Changing a nanobody against a Chitinophagaceae peptidase domain

The target was a Peptidase S24/S26A/S26B/S26C domain-containing protein from a Chitinophagaceae bacterium.

Target sequence: MLINLAFKMPAMNQISEIAHTVNRELATGNSSTRLLKMNGSSMVADGIKDGDILIVEENFKEVNGKIILARLEGMLLVRRMELQGRRMRLLSGGNYFAPLEVDPYADFKILGIVQFVMHPL

Starting nanobody, numbered sequentially along the chain: EVQLVESGGGLVQAGGSLRLSCAASGFTVSRAFTYWYRQAPGKEREWVAAIYSSGRTYYADSVKGRFTISRDNSKNTVYLQMNSLKPEDTAVYYCNVIYSEGGGPAIDYWGQGTQVTVSS

Computed backbone of the complex, before any changes:
């Protein structure tokens, strides 16, 4: 079971209700899709703005080059995955941000792939 | 409110040493990823060193063996010890923090920068 639940979000009951409703409508009996509210602007160059709703697929195979939801050493991150030889890095969408290195021994788990972005009006 | 205040910059002769400090408030540095970046005049801002919440450290190739990033949790401060300084290390040095608030994805915060000038 993936630990990609939004349990620890402020206003948990409100976010939980929205997530369950949209998951039911989008997945139709499928529990592999989850919703997450985006914080900050680290992925703006990839079209993801603060406050956007991300549709995350938990049943994934290919991750290289994809925007992923991951936990790295306790930090929840939305980044683009880069696999280059044996080197694994998590990329921000801005030129200012250093790649996040992922050592082989790091506490790292990919929780899913961001497939769609909903921009609230 | 998250705040980052860099200090410790100055003028130093080539071969000398400086220690930069990034004093943080509004969050606990042991729960964040902290980066040092630098920007020389007319150049793009570049990454120098990082310390993750676990204490793991990473360095740009240009500074490996000369620079050491460290953390003092009791002072909520991250340091960059710069030894064997070269004129090409001349830059404004910035502290950058990645930190998650409220259980959501992490956000980046930046300090104002501190000038380091290395004379030949």
């Amino acid at each position: 079971m993936l630990i990609n639940l939004a349990f620890k979000m402020p206003a948990m009951n409100q976010i939980s209700e929205i997530a369950h409703t949209v998951n039911r409508e989008l997945a139709t009996g499928n529990s592999s899709t989850r919703l997450l509210k985006m914080n900050g602007s680290s992925m703006v160059a990839d079209g993801i703005k603060d406050g956007d709703i991300l549709i995350v697929e938990e049943n994934f195979k290919e991750v290289n080059g994809k925007i992923i939801l991951a936990r790295l050493e306790g930090m929840l991150l939305v980044r683009r995955m880069e696999l280059q030889g044996r080197r694994m890095r998590l990329l921000s969408g801005g030129n200012y941000f250093a790649p996040l290195e992922v050592d082989p021994y790091a506490d790292f788990k990919i929780l899913g792939i961001v497939q769609f972005v909903m921009h609230p009006l | 409110e998250v705040q980052l205040v860099e200090s410790g910059g100055g003028l130093v002769q080539a071969g000398g040493s400086l220690r930069l400090s990034c004093a943080a408030s509004g969050f606990t540095v042991s729960r964040a990823f902290t980066y040092w970046y630098r920007q020389a005049p007319g150049k793009e801002r570049e990454w120098v060193a990082a310390i993750y919440s676990s204490g793991r450290t990473y360095y740009a190739d240009s500074v490996k063996g000369r620079f050491t990033i460290s953390r003092d949790n009791s002072k909520n401060t991250v340091y960059l010890q710069m030894n064997s300084l070269k004129p090409e290390d001349t830059a404004v040095y910035y502290c950058n923090v990645i930190y998650s608030e409220g259980g959501g994805p992490a956000i980046d915060y930046w300090g104002q920068g501190t000038q380091v000038t290395v004379s030949s």

All structures and outcomes described here are predictions from a structural model and have not been verified by measurement.

The first candidate carried P105G in the nanobody's CDR3, where Pro105 had rested against target Leu36, Asn39 and Val78. It underperformed the starting design in silico. Glycine kept a backbone hydrogen bond to Asn39 but lost the packing, and neighbouring Ala106 lost its backbone hydrogen bond to target Leu76. The proline ring probably both covered a nonpolar patch and held the loop in shape. The starting design remained the baseline.

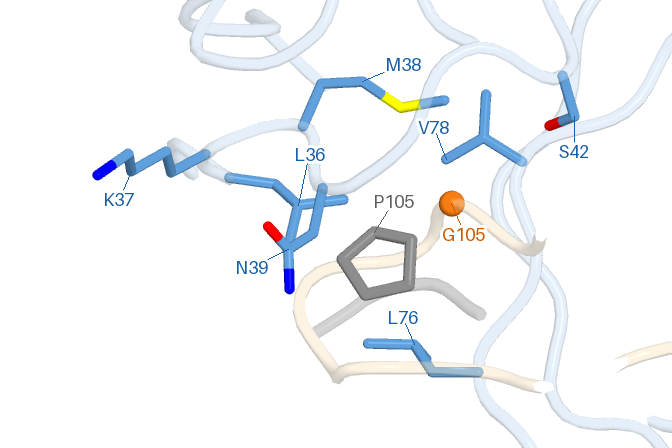
P105G near target Leu36, Asn39 and Val78, with the old side chain gray, the new one orange and target residues blue. The close-ups each come from a single predicted structure, whose polar contacts are dashed; the discussion ignores those that don't recur across predictions.

S53T altered a CDR2 serine that hydrogen-bonded to the backbone of target Glu73. The change was predicted to stabilize the complex and entered the baseline. Thr53 kept that bond and also reached the Glu73 side chain. Its branched shape may have held the hydroxyl in a better position.

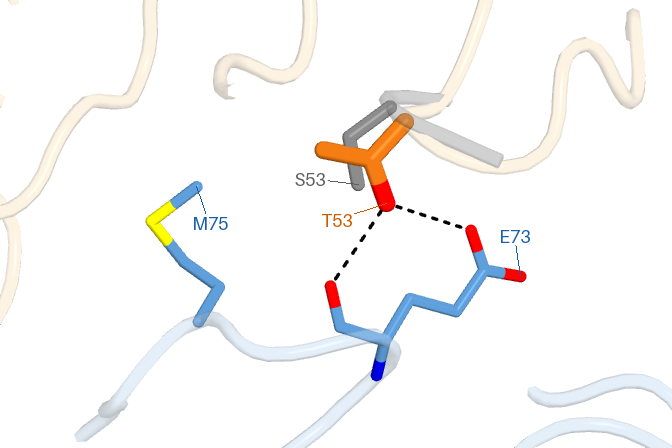
S53T beside target Glu73 and Met75.

S54I/Y99D replaced CDR2 Ser54, another hydrogen-bond partner of target Glu73, and CDR3 Tyr99, which grazed target Met75. The modelled interaction became much weaker, and no reliable binding arrangement emerged. Isoleucine has no hydroxyl to offer a carboxylate, which may have mattered, but the two changes could not be separated.

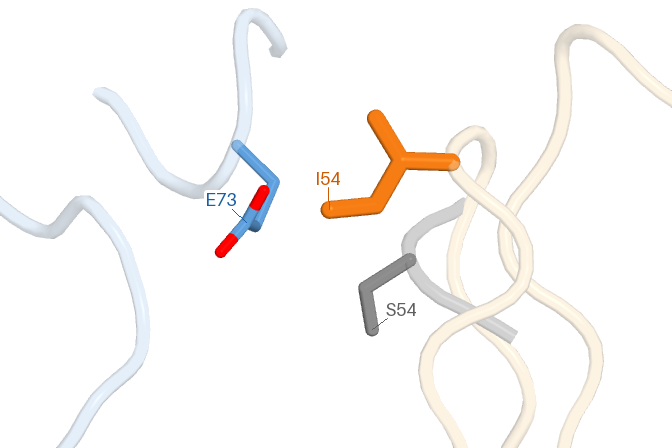
S54I beside target Glu73.

In F33W/D108Y, the residues replaced were CDR1 Phe33, which lay against target Leu72, Glu73, Met75 and Leu100, and CDR3 Asp108, which touched target Phe97. This candidate underperformed by a wide margin. Trp33 traded Leu100 for target Leu77, while Tyr108 met target Arg79, Tyr96 and Phe97. The nanobody shifted, and its Tyr35 and Trp47 left target Ala98. The larger rings apparently made their contacts at the expense of the existing fit.

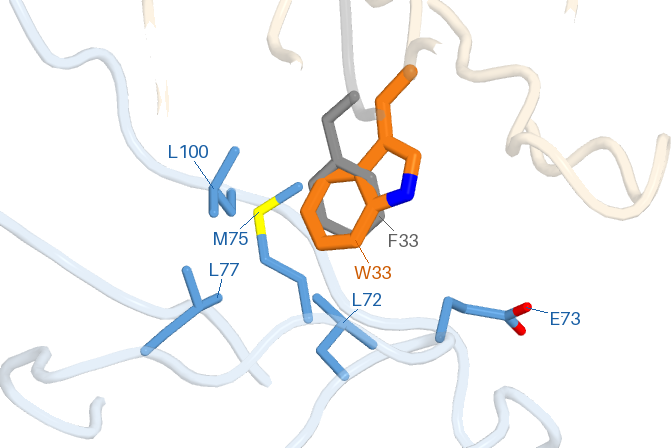
F33W among target Leu72, Glu73, Met75, Leu77 and Leu100.

Y58H/S100V changed CDR2 Tyr58, which leaned on target Glu101, and CDR3 Ser100, which only brushed target Met75 and Leu76. The pair was predicted to destabilize the complex severely. The nanobody could not be placed with confidence, so no contacts were available to explain the result.

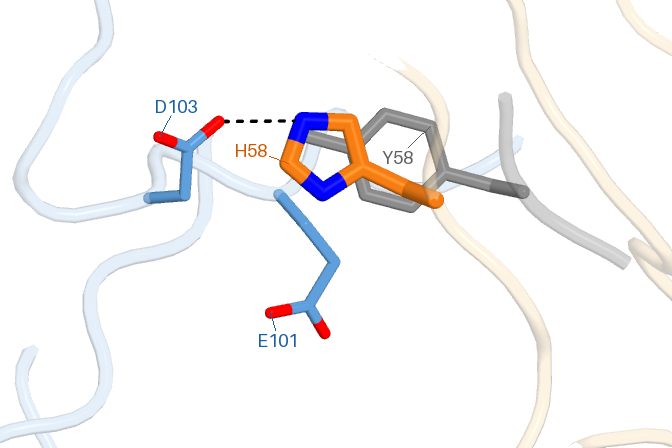
Y58H near target Glu101 and Asp103.

S54N, on its own, replaced the serine that bonded to target Glu73 through both backbone and side chain. The modelled interaction weakened sharply. Asn54 still hydrogen-bonded to Glu73, but its backbone bond disappeared, as did the contact of binder Tyr52 and the side-chain bond of Thr53 with that glutamate. Polarity alone was evidently insufficient: a larger residue here seemed to disturb the surrounding network.

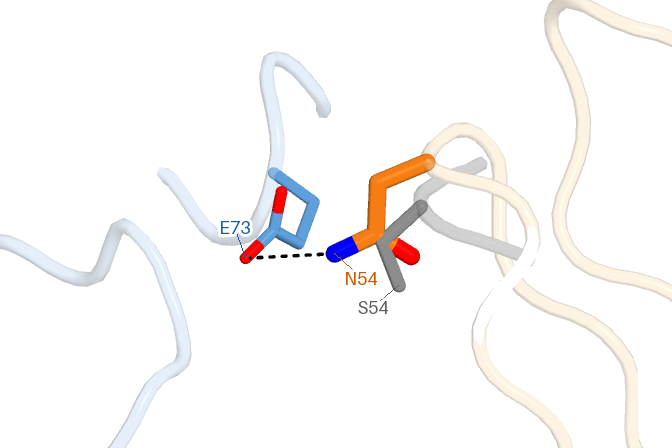
S54N beside target Glu73.

F33W/R56K/G102M combined changes to Phe33 in its largely nonpolar patch, CDR2 Arg56, which formed a salt bridge with target Asp103, and CDR3 Gly102, which had no lasting contact. It fell far below the baseline in silico and gave no dependable model of the complex. Tryptophan at 33 had now appeared in two poor candidates, though never alone.

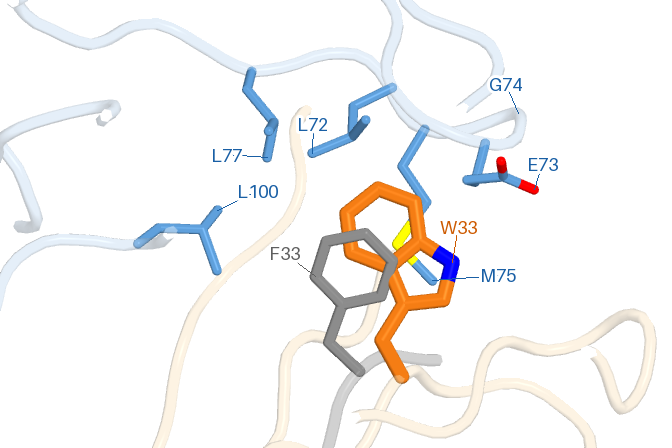
F33W with target Leu72, Glu73, Met75 and Leu100.

R56Y/G102I/G104W changed the same arginine and glycine, along with binder Gly104, which skimmed target Asn39 and Leu76. A large destabilization was predicted. Tyr56 touched target Asp103 but could not pair with its charge, Ile102 found no steady partner, and Trp104 reached target Lys37 and Asn39. Binder Tyr35 and Trp47 again left target Ala98. Both the lost salt bridge and added bulk in the glycine-rich loop could have contributed.

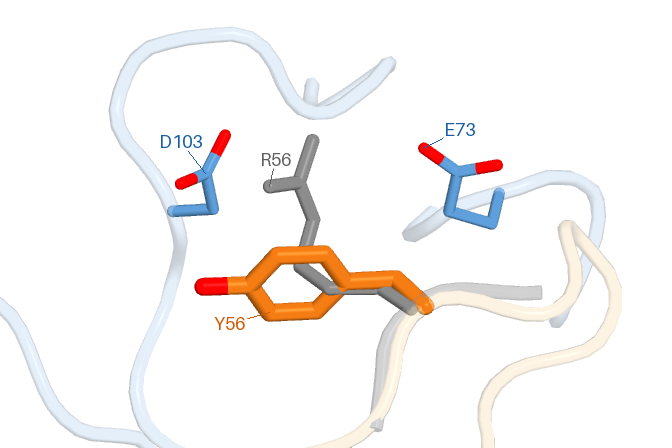
R56Y near target Glu73 and Asp103.

R56Y/Y58R/D108W replaced the binder residues contacting target Asp103, Glu101 and Phe97, respectively. The modelled interaction was much weaker, with no trustworthy placement of the nanobody. The combination left CDR2 with an arginine, two positions along, but that did not rescue it, and the cause remained unresolved.

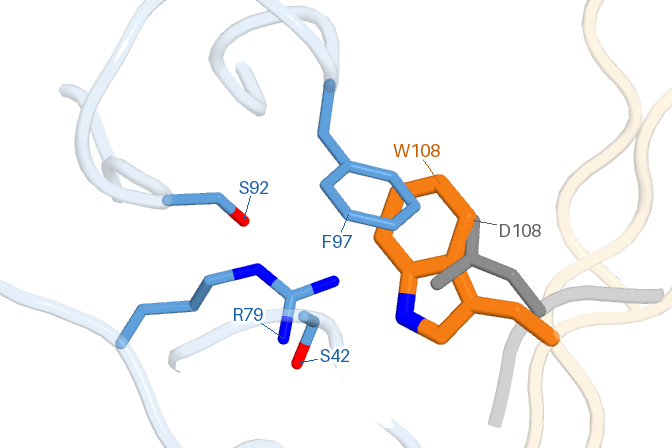
D108W laid onto the baseline's pose, near target Ser42, Arg79, Ser92 and Phe97.

F33Y/G102D added a hydroxyl to the ring facing target Leu72, Glu73, Met75 and Leu100, and put an acid in place of the noncontacting Gly102. The candidate greatly underperformed in silico. Tyr33 kept the same neighbours and Asp102 made no steady contact, yet binder Thr53 lost its bonds to Glu73 and Tyr35 its bond to the target Pro99 backbone. Either change may have displaced these polar groups indirectly.

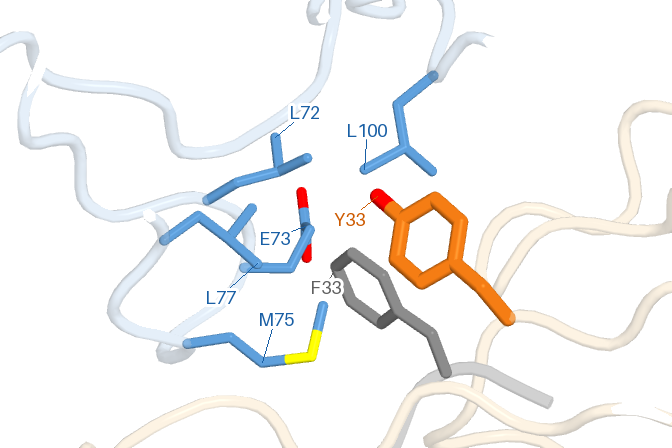
F33Y among target Leu72, Glu73, Met75, Leu77 and Leu100.

T53I/S54Y/S100E replaced the CDR2 hydroxyls bonded to target Glu73 and the serine lying loosely by target Met75 and Leu76. It was predicted to destabilize the complex strongly. Ile53 and Tyr54 only pressed against Met75 and Glu73, respectively. Binder Glu100 formed a salt bridge with target Arg71 and a hydrogen bond to the Leu76 backbone, but losing the bonds to Glu73 probably outweighed any benefit.

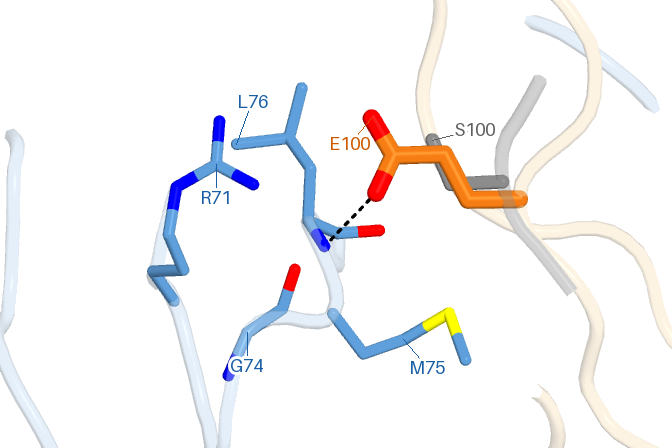
S100E near target Arg71, Met75 and Leu76.

S100E/G103E paired the same Ser100 change with one at CDR3 Gly103, which had only slight contact with target Leu76. The modelled interaction grew stronger, and both changes joined Thr53 in the baseline. Glu100 again engaged target Arg71 and Leu76, this time with CDR2 intact, and the Glu103 backbone hydrogen-bonded to target Asn39. A long acidic side chain reaching a positive charge was a plausible source of the gain, although neither change was tested alone.

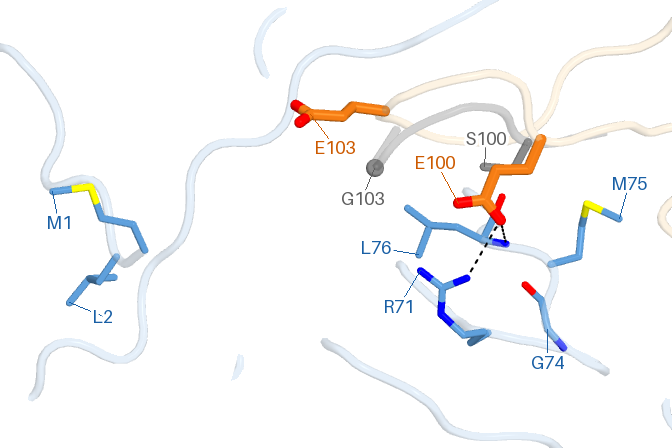
S100E/G103E with target Arg71, Met75 and Leu76.

R31I/I98V changed CDR1 Arg31, at the fringe of target Met75, and CDR3 Ile98, which nestled against target Met75 and Leu100. The pair performed far worse in silico. Ile31 stayed peripheral, while the shorter Val98 only grazed its neighbours. Binder Tyr35 and Tyr37 lost hydrogen bonds to the backbone of target Pro99 and Ala98, suggesting that looser nonpolar packing had unsettled the adjoining interface.

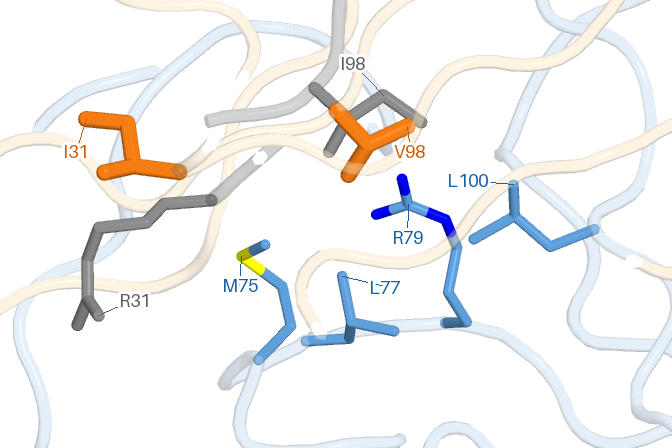
I98V/R31I with target Met75, Leu77, Arg79 and Leu100.

F33Y/E100S altered the ring against target Leu72, Glu73 and Met75 and reverted the glutamate paired with target Arg71. The predicted complex was much less stable. Ser100 retained only a faint contact with Met75, and Tyr33 touched target Leu100 instead of Glu73. Binder Thr53 lost its bond to the Glu73 backbone, as in the earlier Tyr33 candidate. That disturbance and the missing salt bridge were both likely costs.

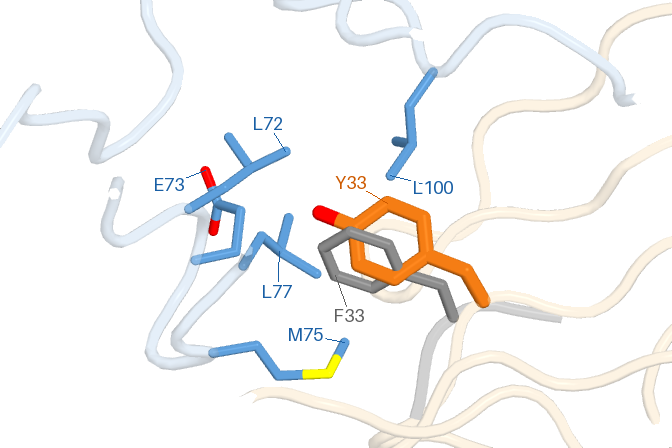
F33Y near target Leu72, Glu73, Met75 and Leu100.

Y35T/S54I/E100R changed CDR1 Tyr35, which covered target Ala98 and Leu100 and bonded to the Pro99 backbone, together with the binder's Ser54 and Glu100, partners of target Glu73 and Arg71. The modelled interaction weakened. Thr35 and Ile54 scarcely reached the target, and Arg100 kept only its packing against target Leu76. Placing a positive charge near Arg71 was probably unfavorable, though it was one of several losses.

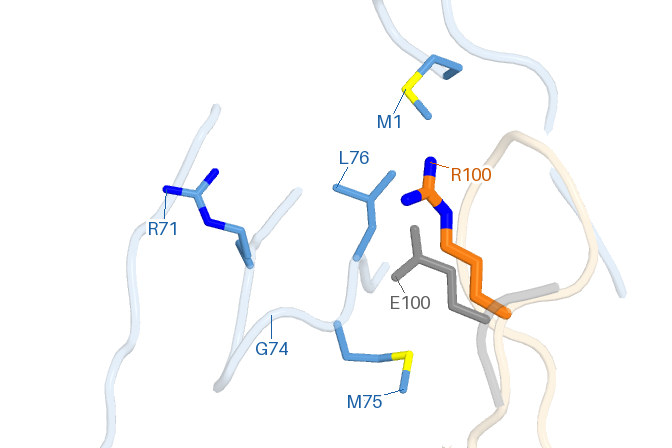
E100R near target Arg71, Met75 and Leu76.

R31K/Y52W replaced the peripheral Arg31 and CDR2 Tyr52, which touched target Glu73 and hydrogen-bonded to the target Glu101 backbone. It underperformed the baseline in silico. Lys31 remained marginal. Trp52 spread over target Leu72, Glu73 and Leu100 but lost the Glu101 bond, and binder Ser54 lost its backbone bond to Glu73. Extra nonpolar surface seemed a poor exchange for these hydrogen bonds.

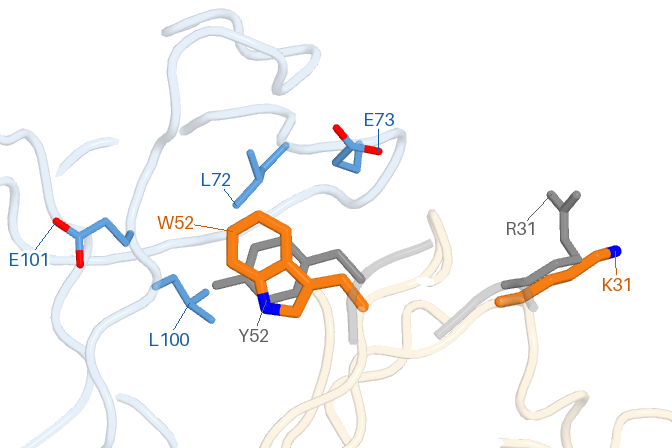
Y52W/R31K with target Leu72, Glu73, Leu100 and Glu101.

Y35V/Y52R/I107K changed Tyr35, which lay along target Ala98 to Leu100, Tyr52, between target Glu73 and Glu101, and CDR3 Ile107, against target Asn39 and Gly40. The combination was predicted to stabilize the complex and became the baseline. Arg52 kept the Glu101 backbone bond, touched target Leu72 and added a salt bridge with Glu73. Val35 retained Ala98, Lys107 kept its predecessor's contacts, and framework Glu44 and Trp47 reached target Tyr96 and Pro99, respectively. Arginine appeared to suit this acidic patch, but the gain belonged to all three changes together.

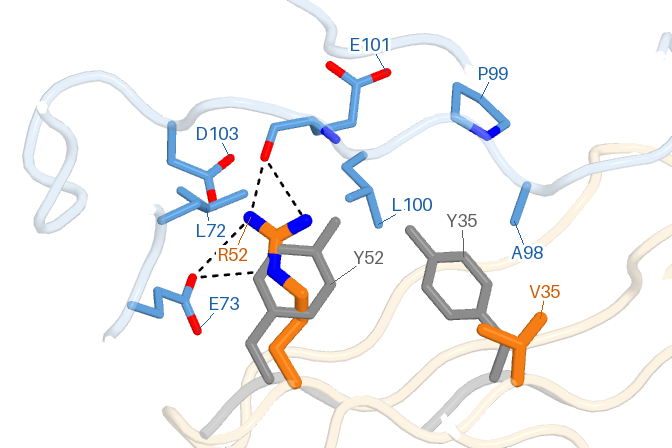
Y52R/Y35V with target Leu72, Glu73, Ala98, Pro99 and Glu101.

R52V/Y99E replaced that arginine, with its bonds to target Glu73 and Glu101, and binder Tyr99 at the edge of target Met75. The modelled interaction became far weaker. Val52 made no steady contact, Glu99 remained marginal, and binder Ser54 and Tyr58 also lost contacts with Glu73 and Glu101. Valine probably lacked both the reach and the charge needed here, although Y99E may have contributed.

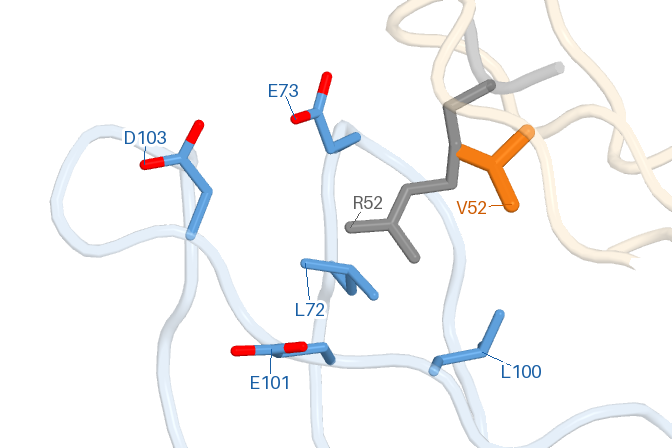
R52V near target Leu72, Glu73 and Glu101.

The best design therefore carried Y35V/Y52R/S53T/S100E/G103E/I107K. It far outperformed the starting nanobody in silico, and its interface was predicted with confidence.

Final sequence: EVQLVESGGGLVQAGGSLRLSCAASGFTVSRAFTVWYRQAPGKEREWVAAIRTSGRTYYADSVKGRFTISRDNSKNTVYLQMNSLKPEDTAVYYCNVIYEEGEGPAKDYWGQGTQVTVSS

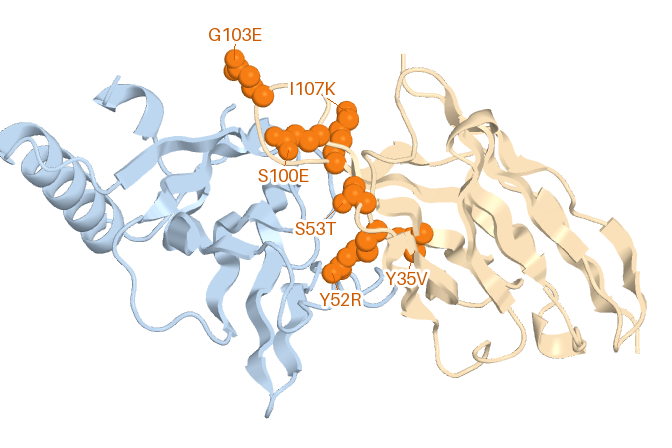
The final complex, with the target pale blue, the nanobody pale orange and side chains differing from the start shown as orange spheres.

The predictions favored a CDR2 matched to the target's acidic residues: arginine at 52 and the small hydroxyl residues Thr53 and Ser54 around Glu73, with Arg56 and Tyr58 against Asp103 and Glu101. In CDR3, they favored glutamate at 100 opposite target Arg71, and proline at 105 against target Leu36 and Val78, with the loop's backbone bonded to Asn39 and Leu76. Nonpolar coverage came from binder Phe33 over target Leu72, Met75 and Leu100, and from Val35 and framework residues, notably Tyr37 and Trp47, along target Tyr96 to Pro99.

The clearest things to avoid, each tested alone, were glycine at binder position 105 and the larger asparagine at 54. Evidence from combined changes also argued against larger rings at 33 or 108, a shorter side chain at 98, and removal of the charges at 52, 56 or 100. Added bulk was generally not favored when it cost existing hydrogen bonds or salt bridges.